Engineer: A valine flanked by isoleucines sits in a strand near the end of our target, the transcobalamin-like C-terminal domain-containing protein from Meganyctiphanes norvegica.

The target sequence is: MRLMFIVSGNTISRKIINLPIENYKIHVTYSAKPSKDAICTKKLPVLPHTSLFDIMKKAQEGNDAFRFTYKMYGPQAFITSIGGVVQDPNKHLYWFLYNCTQNLGAAQCDDMKSCTLSDTGLSKTYPKDGGIWLFCYEKNPYRNKIIVNIDNK

The starting minibinder, 88 residues long, is: MARPGSLSVPIPGRPSGRINVHAPPGLPPEDLERIREIARDFAREIARDIGALRPAFRRHARRLKRLAGVDEVELLTRDPEFRAALER

The predicted pose of the binder on its target:
Amino acid sequence: MRLMFIVSGNTISRKIINLPIENYKIHVTYSAKPSKDAICTKKLPVLPHTSLFDIMKKAQEGNDAFRFTYKMYGPQAFITSIGGVVQDPNKHLYWFLYNCTQNLGAAQCDDMKSCTLSDTGLSKTYPKDGGIWLFCYEKNPYRNKIIVNIDNK
Amino acid sequence: MARPGSLSVPIPGRPSGRINVHAPPGLPPEDLERIREIARDFAREIARDIGALRPAFRRHARRLKRLAGVDEVELLTRDPEFRAALER
Repeated sequence: MRLMFIVSGNTISRKIINLPIENYKIHVTYSAKPSKDAICTKKLPVLPHTSLFDIMKKAQEGNDAFRFTYKMYGPQAFITSIGGVVQDPNKHLYWFLYNCTQNLGAAQCDDMKSCTLSDTGLSKTYPKDGGIWLFCYEKNPYRNKIIVNIDNK
Repeated sequence: MARPGSLSVPIPGRPSGRINVHAPPGLPPEDLERIREIARDFAREIARDIGALRPAFRRHARRLKRLAGVDEVELLTRDPEFRAALER
């Protein structure tokens, strides 16, 4: 199905029919990096306003490298494993989500300089066309400390 | 760019007193709750004896390091009373 404009005098803008769904799809790059030397990447066609959580569900269909497990905390999903690589709290290894500004395939995704740690939940993250999203299995590389602040005012 | 997970607990007996902890984002909620309990333990201890601030912080900082896997735990305060207690 496609959007058609029917010309009848000046009424071309009055009749809107659905465009074929493939014509409105956006492309999102989703990668899982279980180690320093390993990355799996998938570029997925999805409808606009598809959540990252739904993109991940689509990515795991027929592909064990993207099969994931999660735990629900209210409406938020916390990823516990991707591709059979399970979080390890004893070693402080977790899956951290990044939004990146450049393609990761060529450089291996250790260039955290182009990636920003996401603080938005999976169900509320809506990648844009050309969006690049990365899960890394790691200790938190951006924060090597905890700050304890005592206020008394 | 990284944003800490933030939590806050009151210091018993101090209406404006709070311990604020800024931890790495992305920790499971169970670990954040354990961090909160450590902060409560710390707050109760210094509420009973502010003079024990330095050794109490040292003990609870070790618990936080182990739990969160961080290299460092830093204590900050602008309050004169707590700063003086740190110098003892």

How do they meet?

Analyst: Binder strands 2 and 3 pair with either side of that strand, covering the target's Ile146, Val148 and Ile150. The loop after binder strand 2 reaches toward the target's Leu117 and Tyr94. All the structures and binding effects here are computer predictions, not laboratory measurements.

Engineer: What do H22N in strand 2 and L76T in strand 3 do?

Analyst: Predicted affinity stays about level, so the start remains the working design. Both positions keep their backbone pairing but stop packing on the target's Ile147. The binder's Thr76 adds hydrogen bonds to the target's Asn149, perhaps offsetting that loss.

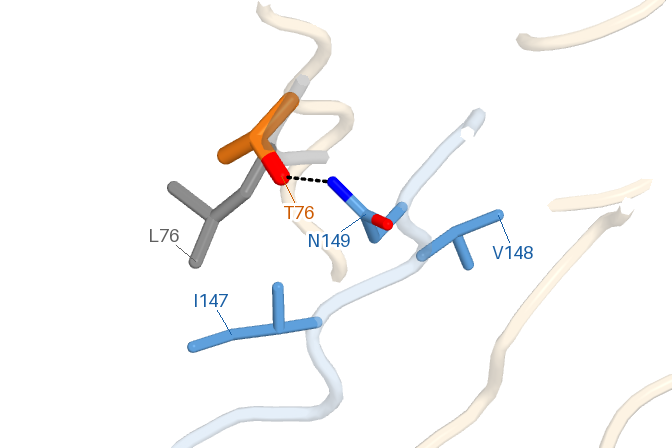
L76T is shown near the target's Ile147, Val148 and Asn149, with the old side chain gray, the new one orange and target residues blue. Throughout, dashed lines are the polar contacts of just the one model drawn; only those that persist from model to model count as bonds in the text.

Engineer: And H22N with F82I, in helix 3?

Analyst: That pair is expected to hurt, and is dropped. The binder's Phe82 rests on the target's Ile150 and Asn152 in the starting design. The variant has no reliable placement, so its contacts cannot explain the decline.

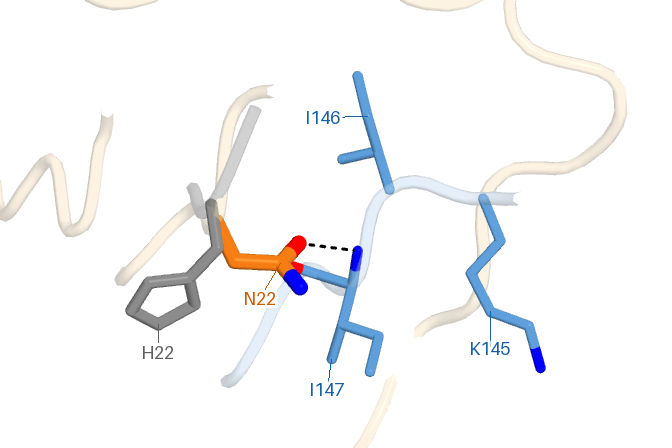
H22N is shown beside the target's Lys145, Ile146 and Ile147.

Engineer: How about N20V and E72I, one on each pairing strand?

Analyst: This design is less likely to bind, by the model, and is set aside. Hydrophobic side chains replace the binder's Asn20, which hydrogen bonds to the target's Asp151, and Glu72, which lies against the target's Lys145. They may suit those charged neighbors poorly, but the pose is too uncertain to tell.

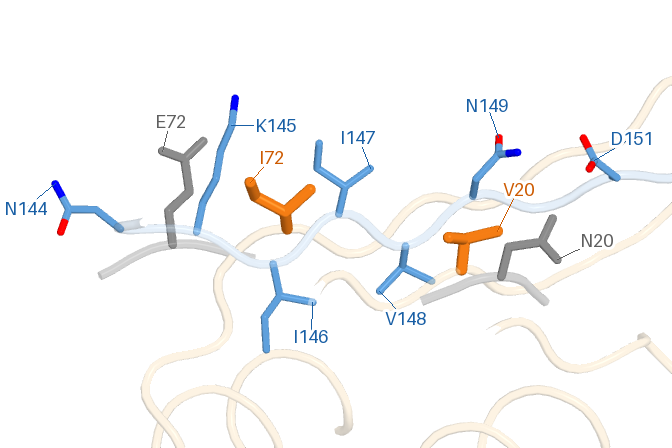
E72I and N20V are laid onto the earlier pose, alongside the target's Asn144 through Asn149 and Asp151.

Engineer: What if H22N comes with E72D?

Analyst: Predicted affinity increases, and this becomes the working design. The binder's Asn22 and Asp72 keep their backbone hydrogen bonds while giving up packing on the target's Ile147 and Lys145, respectively. Those side-chain contacts appear dispensable, though losing them does not explain the gain, and neither mutation is isolated.

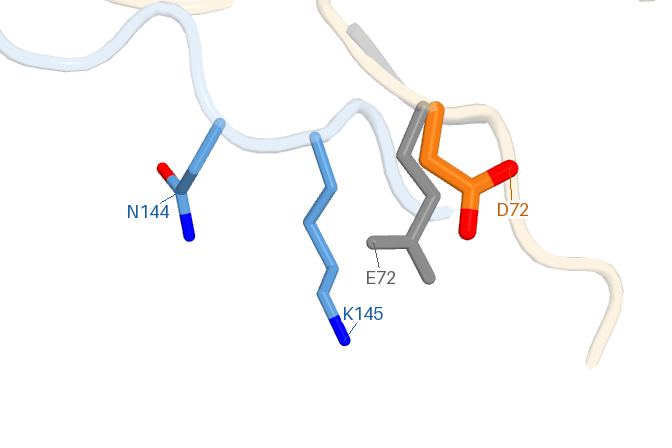
E72D is shown near the target's Asn144 and Lys145.

Engineer: What about I19L in strand 2, E30S in helix 1, and L76T?

Analyst: Together they are expected to help, and all three join the working design. The binder's Leu19 reaches the target's Val148 as well as Ile150, where isoleucine reached only Ile150. Binder Thr76 trades packing on the target's Ile147 for hydrogen bonds to Asn149, which binder Asn20 now also engages. Ser30 gives up glutamate's salt bridge to the target's Lys71 and hydrogen bond to Tyr73. Wider hydrophobic cover and better polar pairing may outweigh that, but the credit is shared.

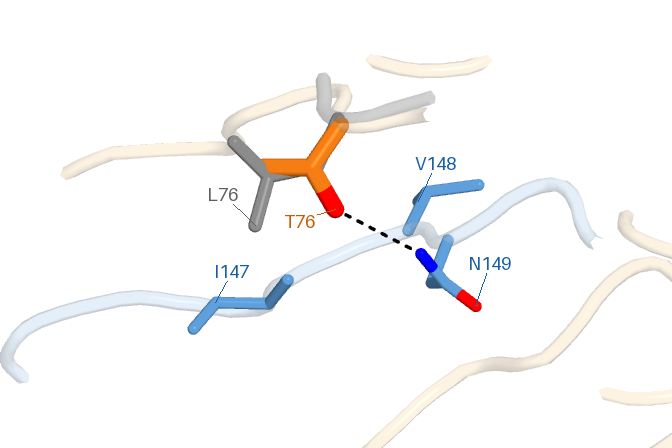
L76T is shown with the target's Ile147, Val148 and Asn149.

Engineer: How do the loop mutations R14K and P25A fare?

Analyst: Predicted affinity decreases sharply, so neither is kept. Binder position 14 only grazes the target's Asn152 either way. In the working design, Pro25 nestles against the target's Leu117 and Tyr142 and makes a backbone hydrogen bond to Asn140; alanine instead touches the target's Asp119. The binder's Pro24 and Leu64 also leave the target's Ile146. Proline's rigid ring may hold this loop in place.

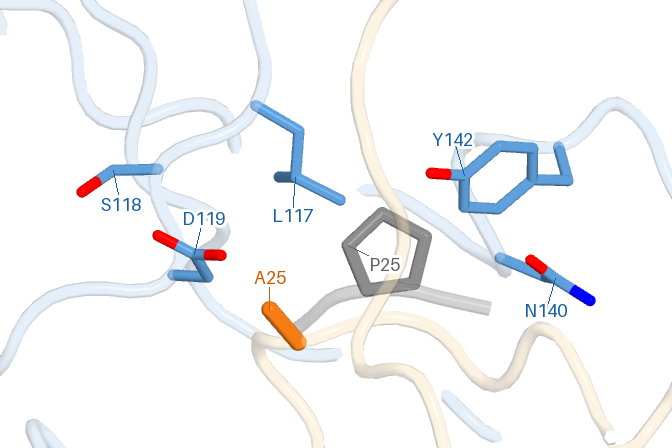
P25A is shown among the target's Leu117, Ser118, Asp119, Asn140 and Tyr142.

Engineer: What does L19N do alone?

Analyst: It makes the design much less likely to bind, by the model, and leucine stays. The binder's Asn19 still touches the target's Ile150 but loses Val148, and the target's Ile146 again loses two binder contacts. A polar amide probably fits this hydrophobic face poorly, since it has little to hydrogen bond with there.

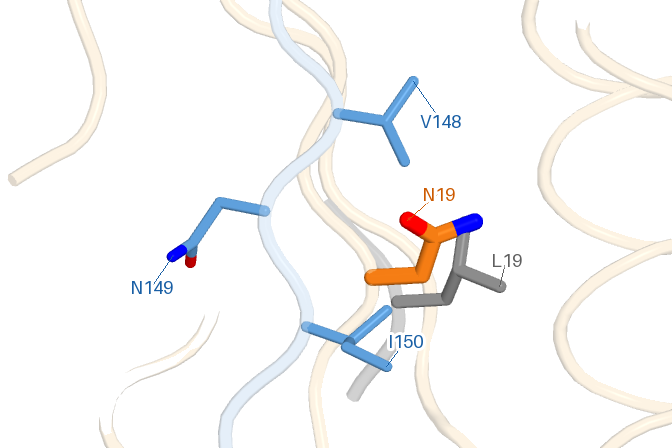
L19N is shown against the target's Val148, Asn149 and Ile150.

Engineer: And L67I, in helix 2?

Analyst: It is expected to help, and enters the working design. Both side chains merely brush the target's His92, and the binder's Asp31 loses its hydrogen bond to the target's Tyr94. The contacts do not account for the gain; altered packing within the binder is one possibility.

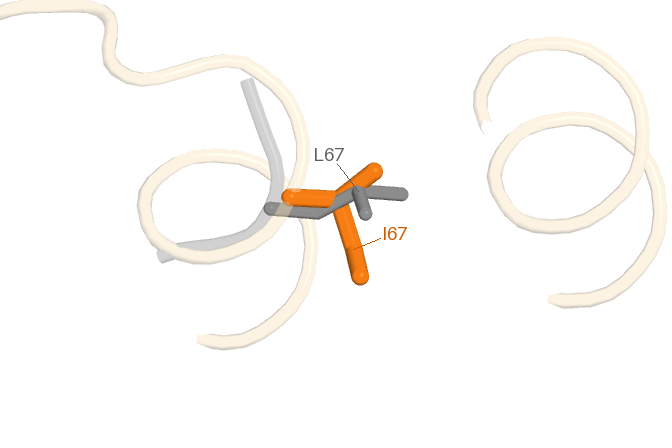
L67I is shown with no target residue close enough to draw.

Engineer: What happens with R14L and N20D?

Analyst: Predicted affinity is essentially unchanged, and the working design stands. Binder position 14 remains peripheral. Asp20 keeps the backbone pairing with the target's Asn149 but loses asparagine's additional hydrogen bond to it, suggesting that bond is not essential.

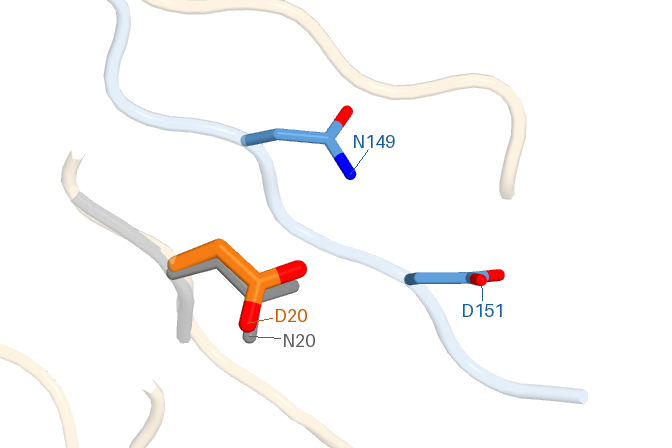
N20D is shown near the target's Asn149 and Asp151.

Engineer: What about S16P before strand 2, P29G in helix 1 and A68M in helix 2?

Analyst: They are expected to hurt badly, and are discarded. In the working design, Ser16 contacts the target's Lys153, Pro29 rests on Tyr73, and Ala68 lies just within reach of His92 and Ile146. Moving prolines and adding bulk could disturb the binder's shape, but without a dependable pose the cause stays open.

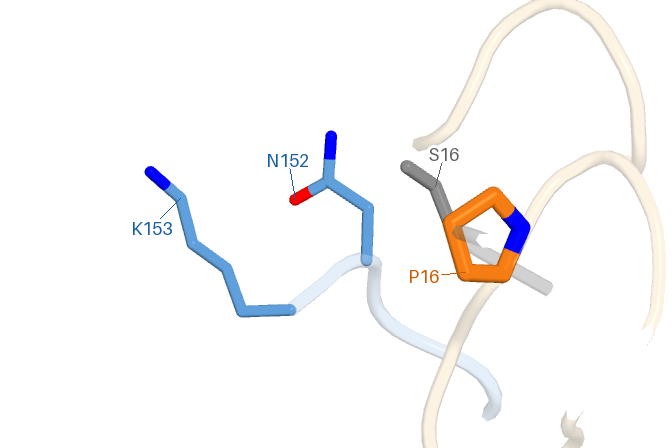
S16P is shown beside the target's Asn152 and Lys153.

Engineer: And R14S, P25Q and D72E together?

Analyst: Predicted affinity decreases steeply, so none carries forward. The binder's Ser14 gains a hydrogen bond to the target's Asn152, and Glu72 regains packing on Lys145. Binder Gln25 keeps the target's Leu117 but exchanges Tyr142 and Asn140 for Asp119. That echoes alanine and suggests proline matters, although neither replacement comes alone.

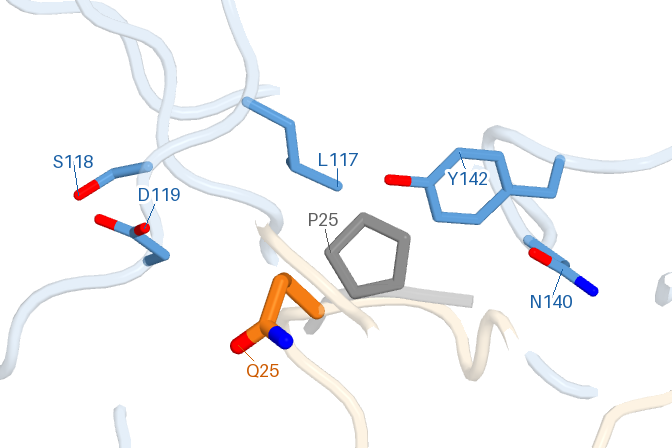
P25Q is shown among the target's Leu117, Ser118, Asp119, Asn140 and Tyr142.

Engineer: What does F82I do by itself?

Analyst: The design is about as likely to bind, by the model, and Phe82 stays. Isoleucine covers the target's Ile150 too, and the binder's Ile46 joins it, so an aromatic ring seems unnecessary. The earlier decline with H22N may therefore depend on the surrounding sequence.

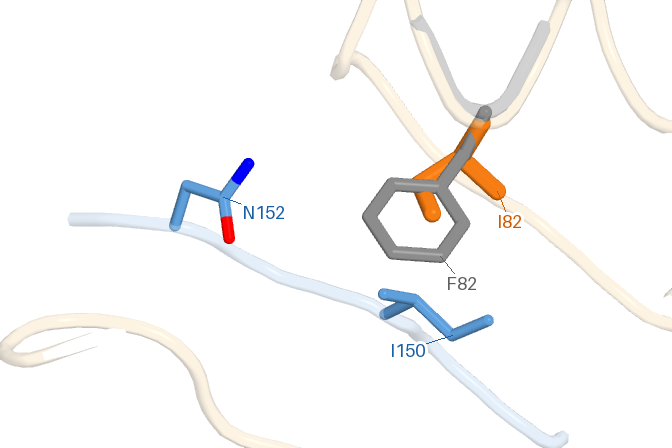
F82I is shown near the target's Ile150 and Asn152.

Engineer: How about M1S at the N-terminus and D31L in helix 1?

Analyst: A large decrease in predicted affinity rules them out. Binder position 1 loses its faint contact with the target's Leu117, while Leu31 packs on the target's Tyr94, which aspartate hardly reaches. The binder's Leu27 gains the target's Tyr94 and Phe96, but Pro25 loses its hydrogen bond to Asn140. The new hydrophobic contacts may come at the price of a shifted loop.

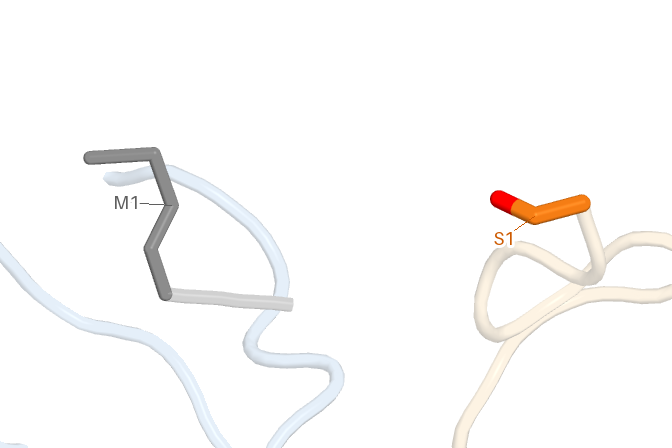
M1S is shown with the old binder laid onto the new pose and no target residue near enough to draw.

Engineer: And G26P in that loop, with F42M in helix 1?

Analyst: Binding becomes far less likely, by the model, and both are left out. The binder's Pro26 packs on the target's Phe96 and Leu117, more than glycine manages, but Pro25 loses Leu117 and Pro24 loses Ile146. Binder Met42 scarcely reaches the target's Val148, which phenylalanine covers, and Val21 loses it too. Either a constrained loop or thinner hydrophobic cover could be responsible.

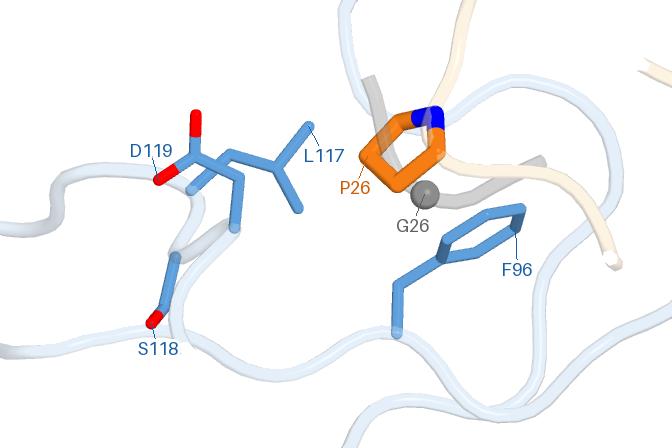
G26P is shown near the target's Phe96, Leu117, Ser118 and Asp119.

Engineer: What about V21I in strand 2 and V70E before strand 3?

Analyst: These are expected to hurt considerably, and the working design is retained. The binder's Ile21 packs on the target's Val148 as valine does. Binder Glu70 swaps the target's Arg143 for Lys145 and hydrogen bonds to Asn140, while still touching Ile146. Backbone hydrogen bonds from binder Pro25, Arg66 and Asp71 vanish. A charge beside the target's Ile146 may unsettle this end, though V21I could contribute.

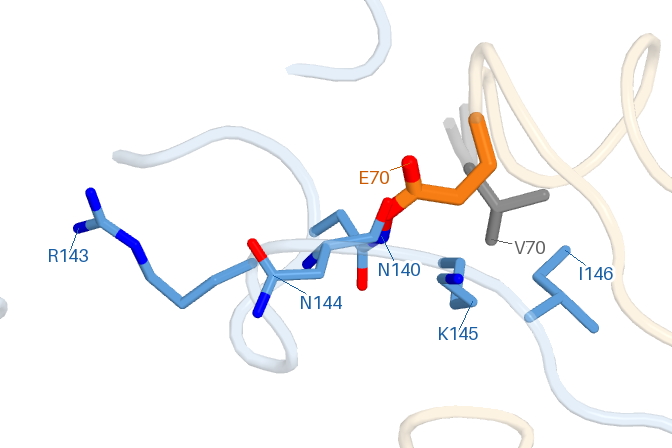
V70E is shown with the target's Asn140, Arg143, Asn144, Lys145 and Ile146.

Engineer: And R14M with L19W?

Analyst: Predicted affinity decreases, so neither is adopted. The binder's Met14, like arginine, only skims the target's Asn152. Trp19 reaches the target's Val148 and Ile150 as leucine does, but binder Phe42 loses Val148, Pro24 loses Ile146, and Pro25 loses its Asn140 bond. The large ring may crowd its neighbors.

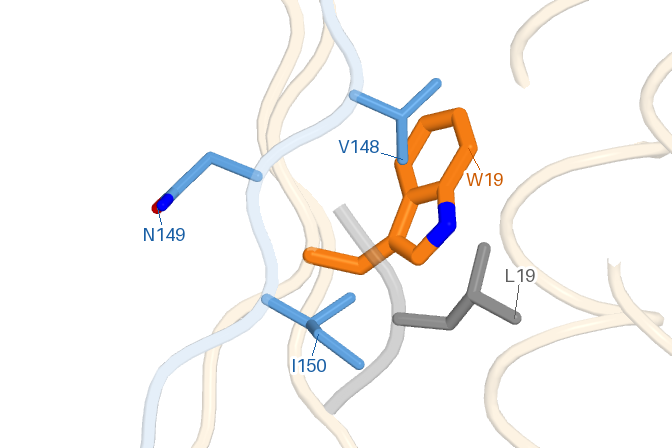
L19W is shown against the target's Val148, Asn149 and Ile150.

Engineer: Which design comes out best overall?

Analyst: The one carrying I19L, H22N, E30S, L67I, E72D and L76T. Its predicted affinity is far above the start's, and its modelled interface is confident.

Its sequence is: MARPGSLSVPIPGRPSGRLNVNAPPGLPPSDLERIREIARDFAREIARDIGALRPAFRRHARRLKRIAGVDDVELTTRDPEFRAALER

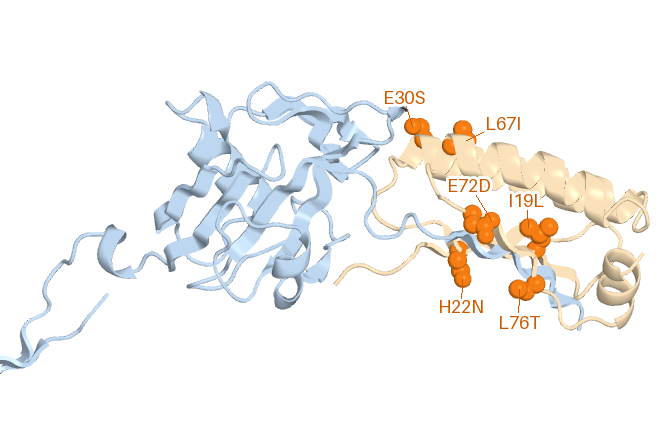
The final complex is shown with the target pale blue, the binder pale orange and side chains that differ from the start as orange spheres.

Engineer: So what does this target want from a binder?

Analyst: The predictions favor backbone pairing on both sides of the target's Arg143 to Asp151 stretch, through binder positions 18, 20 and 22 and positions 71, 72, 74 and 76. They favor hydrophobic cover for the target's Ile146, Val148 and Ile150, supplied by binder Leu19, Val21, Phe42, Phe57, Val70, Val73, Leu75 and Phe82. Position 19 does best with a medium aliphatic side chain, while 82 accepts isoleucine too.

On the strand's other face, the favored design has short polar residues at binder positions 20, 22, 72 and 76, with Asn20 and Thr76 bonding to the target's Asn149, and Glu74 forming a salt bridge with Lys145. Its Pro25 sits against the target's Leu117, Tyr142 and Asn140.

The predictions argue against asparagine at 19 and, less firmly because other mutations come along, against great bulk there, a charge at 70 or replacing Pro25. They also give little reason to chase extra peripheral contacts that disturb the loop around Pro25.